Substitutions in a minibinder against a Rif1 domain protein

The target is a telomere-associated protein Rif1 N-terminal domain-containing protein from rosids.

Target sequence: MKTLITSNTKLNKSLGYSSLLNYQEQCSNSPPSLHALAESSCSFLHLIIADVSDDDEEIAAQALKCLGFMIYHPSIVATIPGENAKMVLESLAKHIIATKMKSICNLGVWCISVQQIEASVLAAHSNSLLQAVVHALDNPIGSLSTTFEAMQVSSF

Starting binder sequence: MRTFDEILEYLKRKFKDPEIQEEVSDFREFLDRAEKSGNPEDLAEELRAFLRKLGEVYQRKNR

Folding the sequences together gives this model.
Amino acid sequence: MKTLITSNTKLNKSLGYSSLLNYQEQCSNSPPSLHALAESSCSFLHLIIADVSDDDEEIAAQALKCLGFMIYHPSIVATIPGENAKMVLESLAKHIIATKMKSICNLGVWCISVQQIEASVLAAHSNSLLQAVVHALDNPIGSLSTTFEAMQVSSF
Amino acid sequence: MRTFDEILEYLKRKFKDPEIQEEVSDFREFLDRAEKSGNPEDLAEELRAFLRKLGEVYQRKNR
Repeated sequence: MKTLITSNTKLNKSLGYSSLLNYQEQCSNSPPSLHALAESSCSFLHLIIADVSDDDEEIAAQALKCLGFMIYHPSIVATIPGENAKMVLESLAKHIIATKMKSICNLGVWCISVQQIEASVLAAHSNSLLQAVVHALDNPIGSLSTTFEAMQVSSF
Repeated sequence: MRTFDEILEYLKRKFKDPEIQEEVSDFREFLDRAEKSGNPEDLAEELRAFLRKLGEVYQRKNR
């Protein structure tokens, strides 16, 4: 998974993220499995955050889905250092406002709505997160619904 | 940068969804109490609930 996600080719990155998403789903109902997943996945959180900025909609969307899973589960999010949690919230707020892709905006808002990031970090970013969600509510991105968008919003 | 009061007033004026109207009122009442207590953990939990509700409304409108 990590080796494929570090690849410069879309095919290898997409396979890496698909494998990670499947593994996350397999672990979702087992706290010991979630803890093991947290220990293995923290080492490449920076790669996931960077890929949210990818120009390819599929890669950015897959990265956001994986990120949402990591910040949703308390046992995983507790393993994220405070500086990295700050980077996550800053990236989410930035991309919700700046993206022209409906799927990325929808996934970004979903991440903000499900996150269990530590209270002091969340409170410190409260204003920017609220403004990002208000911006999304105010500026819906018009597009025809796609298989990616339908699949993405139903993932959890 | 907007203040929380400006954001909440904008939401109340712009969005007539009963869910948004209720959550804006609840969060405003909480902010009034939290200014007296100053507990960041209480702010975080109320913010999390508010963001979840706004996110749910967003997703319903943009499916």

All structures and effects on binding described here are inferred by computation, not observed.

The first variant combines p.Leu11Phe, p.Pro40Gly, p.Arg48Glu and p.Leu51Val in the binder, and ranks far worse than the starting design. No reliable bound arrangement emerges. In the starting binder's third helix, Arg48 hydrogen-bonds to the target's Gln115 and Ile117, while Leu51 rests against the target's Ile112, Leu129 and Leu130. Glutamate cannot donate those bonds and valine has less reach, but the loss cannot be assigned to one substitution.

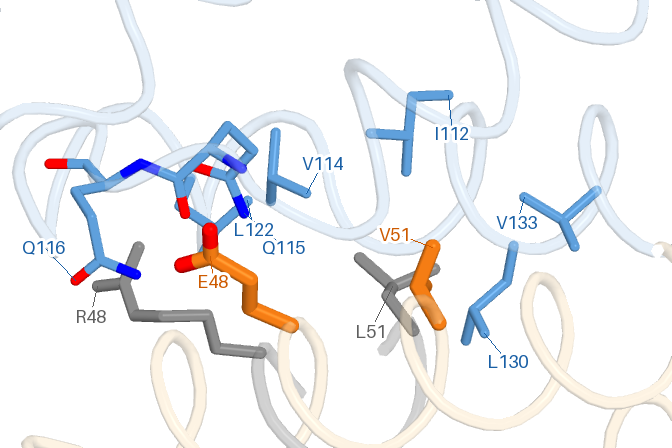
Substitutions p.Leu51Val and p.Arg48Glu, overlaid on the earlier pose near the target's Ile112, Gln115 and Leu130, with old side chains gray, new ones orange and target residues blue. These views use one predicted model apiece and draw its polar contacts as dashes; a bond that most other predictions lack is treated as absent in the text.

With p.Leu11Met, in the first helix, predicted affinity rises. Methionine keeps leucine's contact with the target's Val134, while binder Phe15 newly meets Val134 and binder Ile20 reaches the target's Leu137. The flexible side chain may let its neighbors settle onto this hydrophobic patch. This variant becomes the best design so far.

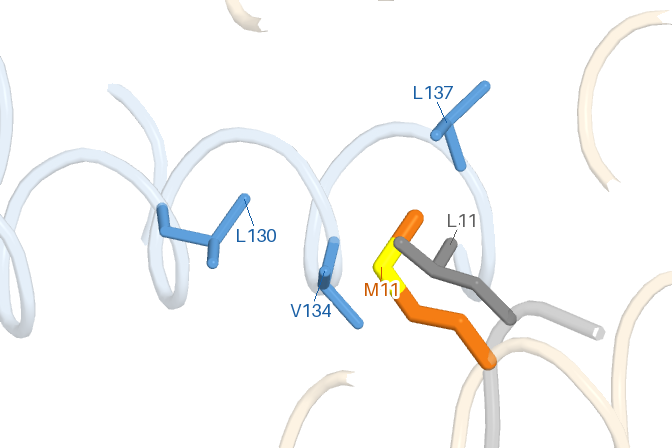
Substitution p.Leu11Met beside the target's Leu130, Val134 and Leu137.

Together, p.Thr3Leu, p.Leu47Ala, p.Arg48Leu and p.Gln59Ile give a large predicted loss. Binder Ala47 gives up the target's Leu122 and only grazes Ser126. Binder Leu48 still meets Leu122 but forfeits arginine's hydrogen bonds, and binder Ile59 trades a hydrogen bond to the target's Asn106 for contact with Asn106, Val109 and Trp110. The losses at 47 and 48 are plausible causes, though neither is isolated.

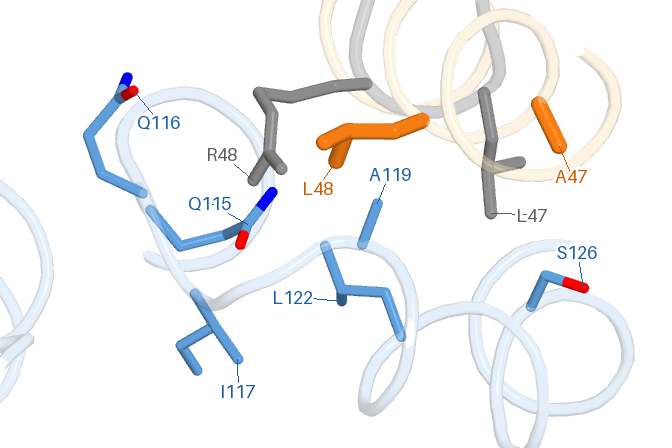
Substitutions p.Arg48Leu and p.Leu47Ala near the target's Gln115, Ile117, Leu122 and Ser126.

The calculation disfavors the set p.Arg2Tyr, p.Leu47Tyr, p.Arg52Gln and p.Asn62Met. Binder position 2 keeps its backbone hydrogen bond to the target's Asn127, but binder Tyr47 loses the target's Leu122. Near the binder's end, Met62 replaces a backbone hydrogen bond to the target's Asn106 with contacts to Lys102, Pro140 and Ile141. The added contacts apparently do not make up for what is lost.

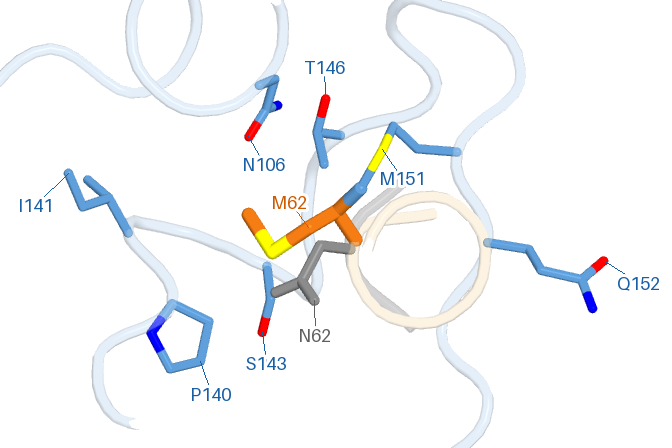
Substitution p.Asn62Met near the target's Asn106, Pro140 and Ile141.

On its own, p.Gln59Phe ranks worse. In the third helix, glutamine donates a hydrogen bond to the backbone of the target's Asn106, whereas phenylalanine lies against Asn106, Val109 and Trp110. The binder also loses the bond from Asn62 and the contact from Ile20, suggesting that the rigid ring disturbs the wider fit.

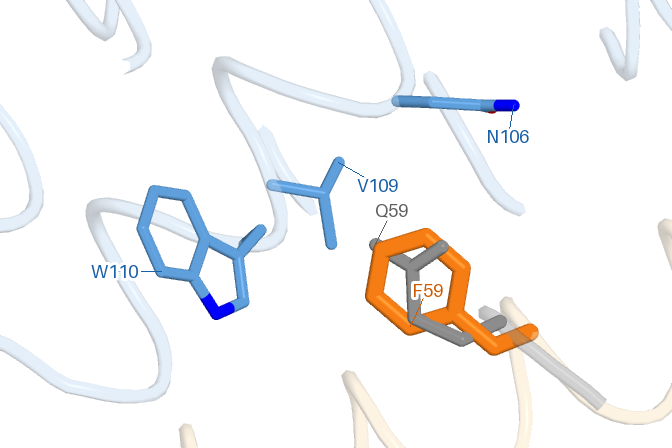
Substitution p.Gln59Phe beside the target's Asn106, Val109 and Trp110.

Predicted affinity falls with p.Leu51Val alone. Valine retains the target's Ile112 but no longer reaches Leu129 or Leu130, and binder Asn62 loses its hydrogen bond. This hydrophobic hollow seems to need leucine's length, and valine is also less suited to a helix.

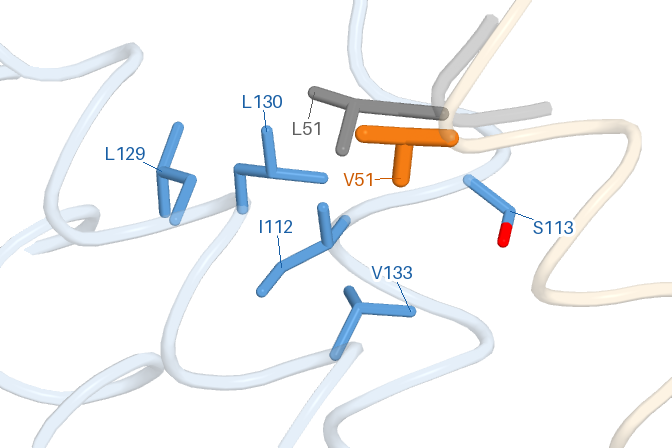
Substitution p.Leu51Val among the target's Ile112, Leu129, Leu130 and Val133.

Introducing p.Lys14Arg in the first helix leaves the ranking about the same. Lysine touches the target's Asp138 in the best design so far, and arginine forms salt bridges to both Asp138 and Glu149. Such pairs may gain little over contact with water. The substitution is not kept here.

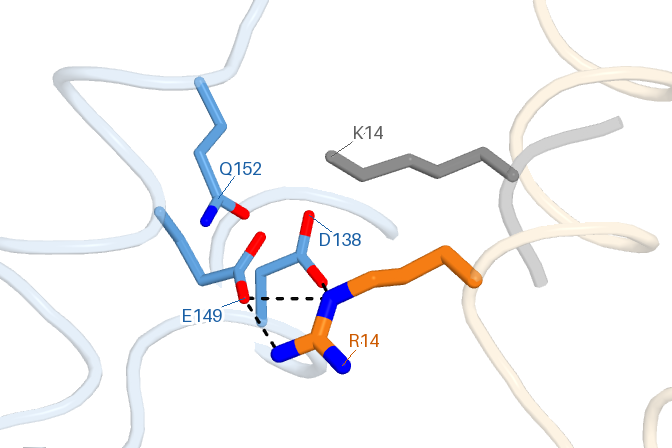
Substitution p.Lys14Arg near the target's Asp138 and Glu149.

A variant carrying p.Phe4Tyr, p.Arg48Tyr, p.Phe50Met and p.Tyr58Arg is strongly disfavored by the calculation. Its placement on the target is uncertain, so only the old contacts can be read. Binder Phe4 and Phe50 both meet the target's Leu130, and binder Tyr58 hydrogen-bonds to the target's Asn106 while covering Val109, Ala136 and Leu137. A charge on that largely nonpolar surface could be costly, as could the removal of binder Arg48.

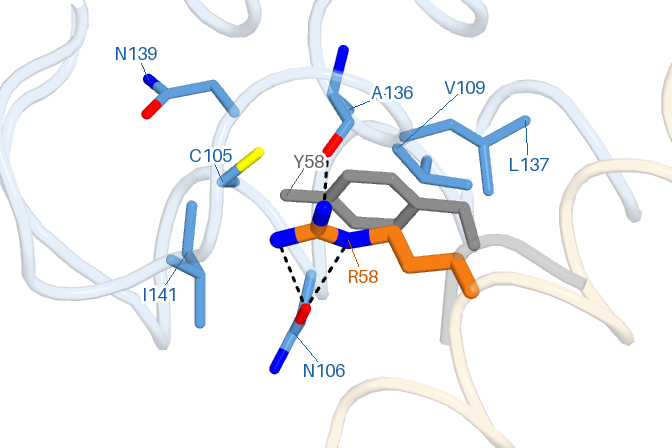
Substitution p.Tyr58Arg near the target's Asn106, Val109, Ala136 and Leu137.

Pairing p.Phe4Leu with p.Lys14Arg brings a predicted gain. In the first helix, Leu4 keeps the target's Ser126 and Asn127 while releasing Leu130, and Arg14 forms a salt bridge with the target's Asp138. Binder Ile7 gains the target's Asn127, and binder Arg63 makes a backbone hydrogen bond to the target's Lys102. Since p.Lys14Arg alone changes little, the benefit probably comes from the smaller residue at 4, alone or in combination. Both substitutions enter the best design so far.

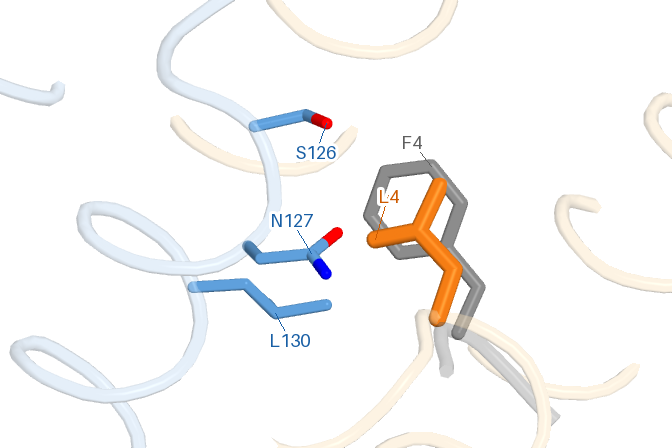
Substitution p.Phe4Leu beside the target's Ser126, Asn127 and Leu130.

Predicted affinity falls sharply with p.Phe15Ala and p.Ile20Val. Binder Phe15, in the loop after the first helix, covers the target's Val134, Leu137 and Asp138, and binder Ile20, in the second helix, adds to the cover of Leu137. Neither smaller residue stays in touch with the target, and binder Met1 and Leu4 lose their contacts too. Uncovering this patch may loosen the seating of the first helix.

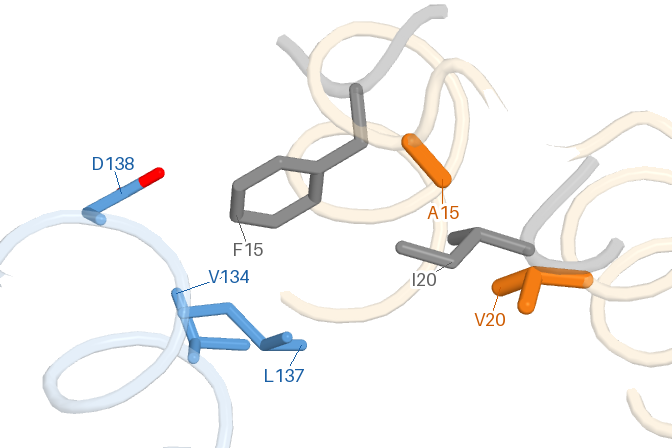
Substitutions p.Phe15Ala and p.Ile20Val near the target's Val134, Leu137 and Asp138.

The combination of p.Leu43Ile, p.Arg52Ile, p.Tyr58Leu and p.Gln59Val ranks far worse. Contacts at binder positions 43 and 52 hardly change. Binder Leu58 keeps tyrosine's nonpolar partners, but hydrogen bonds to the target's Asn106 vanish from binder positions 58, 59 and 62. Binder Leu51 also leaves the target's Leu129 and Leu130. Losing the polar attachment may shift the third helix, which now also carries several β-branched replacements.

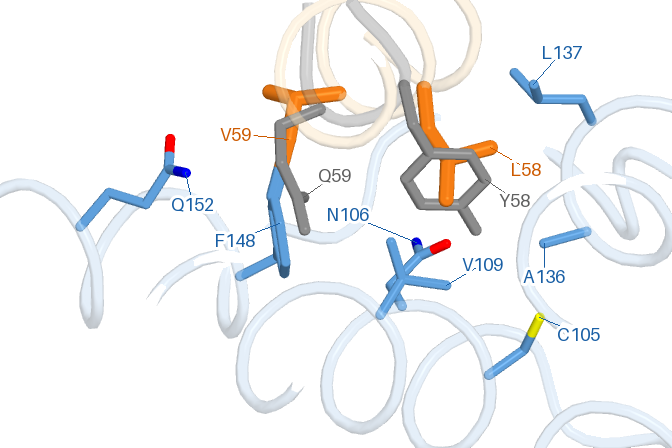
Substitutions p.Tyr58Leu and p.Gln59Val near the target's Asn106, Val109, Leu137 and Phe148.

For p.Met11Lys with p.Arg52Leu, the predicted loss is large. Binder Lys11 still meets the target's Val134 and adds a salt bridge to Asp138, while binder Leu52 settles against the target's Ser113. Some hydrophobic contacts appear elsewhere, but binder Met1 and Arg2 let go of the target's Asn127, and binder Ile7 leaves the target's Leu130. A charge beside Val134 may cost more than the salt bridge returns, although the two substitutions are not separated.

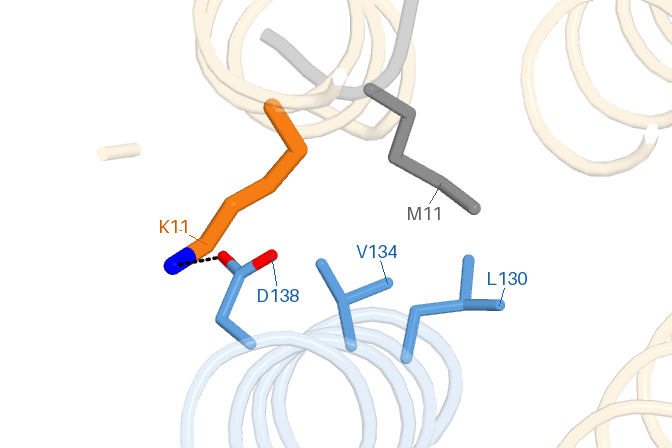
Substitution p.Met11Lys near the target's Leu130, Val134 and Asp138.

The calculation favors p.Glu22Arg, p.Glu23Leu, p.Pro40Val and p.Asp42Glu together. Early in the third helix, binder Val40 rests on the target's Ser120, whereas proline only brushes Ala123. The other substituted residues make no lasting contact with the target before or after. The contacts explain little of the gain, which could also reflect helix stability or overall charge. All four are carried into the best design so far.

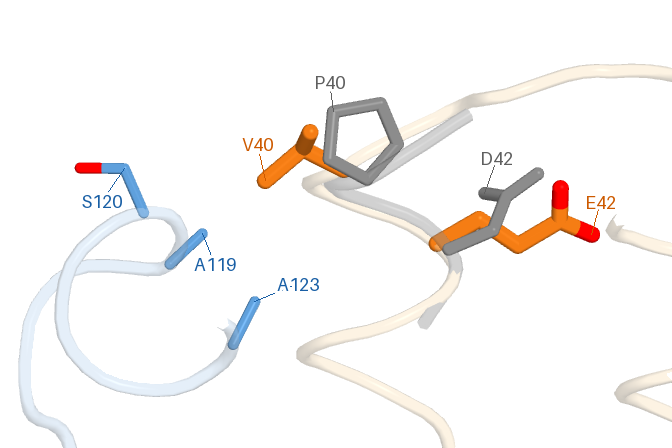
Substitutions p.Pro40Val and p.Asp42Glu near the target's Ala119, Ser120 and Ala123.

Taken alone, p.Ile20Val makes essentially no difference to predicted affinity. The shorter side chain loses the target's Leu137, so that contact appears dispensable. This points to p.Phe15Ala as the main cause of the earlier paired loss, though the background now differs. Binder Ile20 stays.

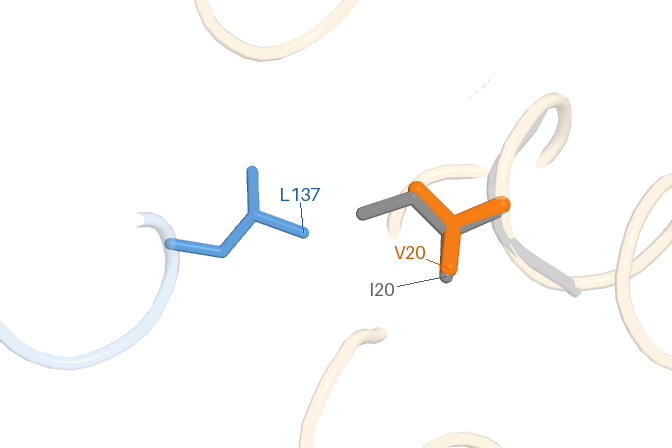
Substitution p.Ile20Val beside the target's Leu137.

The ranking holds roughly level with p.Met1His, p.Arg2Thr, p.Ile7Thr and p.Glu41His. Binder His1 loses the target's Asn127, but binder Thr2 keeps the backbone hydrogen bond to it, which needs no particular side chain. Binder Thr7 adds a hydrogen bond to Asn127 and retains the target's Leu130 while giving up Gln131. Binder His41 meets the target's Ala119, and binder Leu8 and Met11 reach Leu130. These exchanges may balance out, and none is kept.

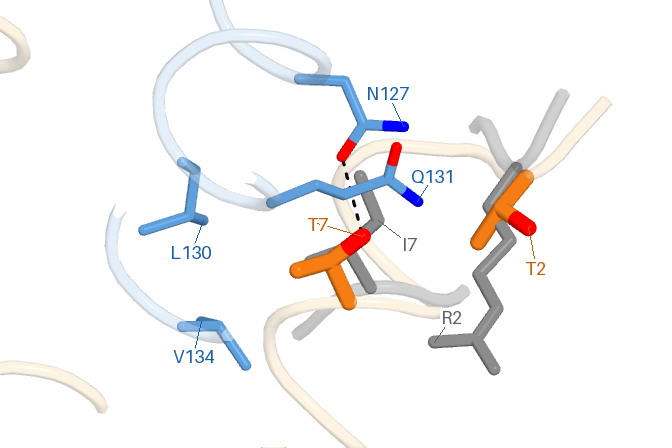
Substitutions p.Ile7Thr and p.Arg2Thr near the target's Asn127, Leu130 and Gln131.

With p.Gln59Met, the calculation shows no clear change. Methionine exchanges the hydrogen bond to the target's Asn106 for contact with Asn106, Val109 and Trp110, and binder Met1 loses the target's Asn127. Phenylalanine, with the same partners, ranks worse in an earlier background, so its rigidity or bulk may matter more than the missing bond. Binder Gln59 is retained.

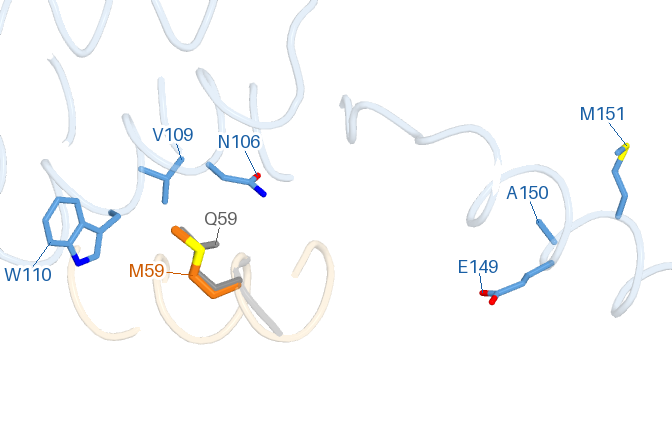
Substitution p.Gln59Met beside the target's Asn106, Val109 and Trp110.

The best design overall carries p.Phe4Leu, p.Leu11Met, p.Lys14Arg, p.Glu22Arg, p.Glu23Leu, p.Pro40Val and p.Asp42Glu. It ranks far better than the starting design, and its interface is modelled with confidence.

Final binder sequence: MRTLDEILEYMKRRFKDPEIQRLVSDFREFLDRAEKSGNVEELAEELRAFLRKLGEVYQRKNR

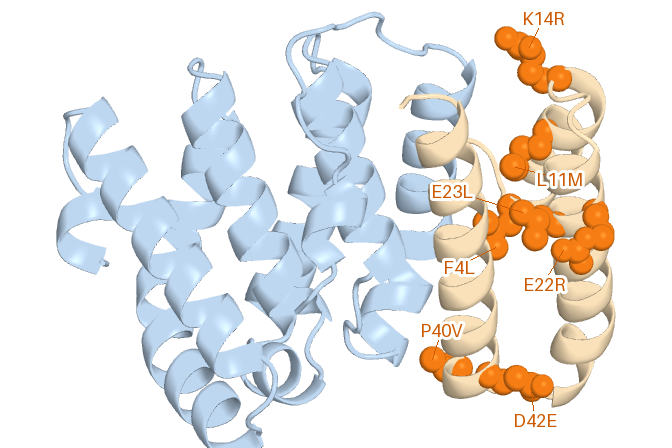
The whole final complex, with the target pale blue, the binder pale orange and side chains that differ from the start shown as orange spheres.

The predictions favor a binder that covers the target's hydrophobic surface with well-fitted nonpolar side chains. Binder Leu51 spans the target's Ile112, Leu129 and Leu130, supported by binder Leu47, Phe50 and Leu54 along the same helix. Flexible Met11 and aromatic Phe15 of the binder cover the target's Val134 and Leu137, and leucine appears preferable to phenylalanine at binder position 4.

At the edges, the predictions favor keeping binder Arg48 as a hydrogen-bond donor to the target's Gln115 and Ile117, and binder Tyr58 for both its ring and its bond to the target's Asn106, although both are replaced only alongside other changes. Binder Tyr10 and a positive residue at 14 engage the target's Asp138. Binder position 59 accepts glutamine or methionine, and position 20 and the first residues appear tolerant.

The calculations argue against shortening binder Leu51 or placing phenylalanine at 59. Less directly, they argue against shrinking binder positions 15 and 47 or putting a charge at 11 or 58. Extra contacts or salt bridges do not by themselves ensure higher predicted affinity.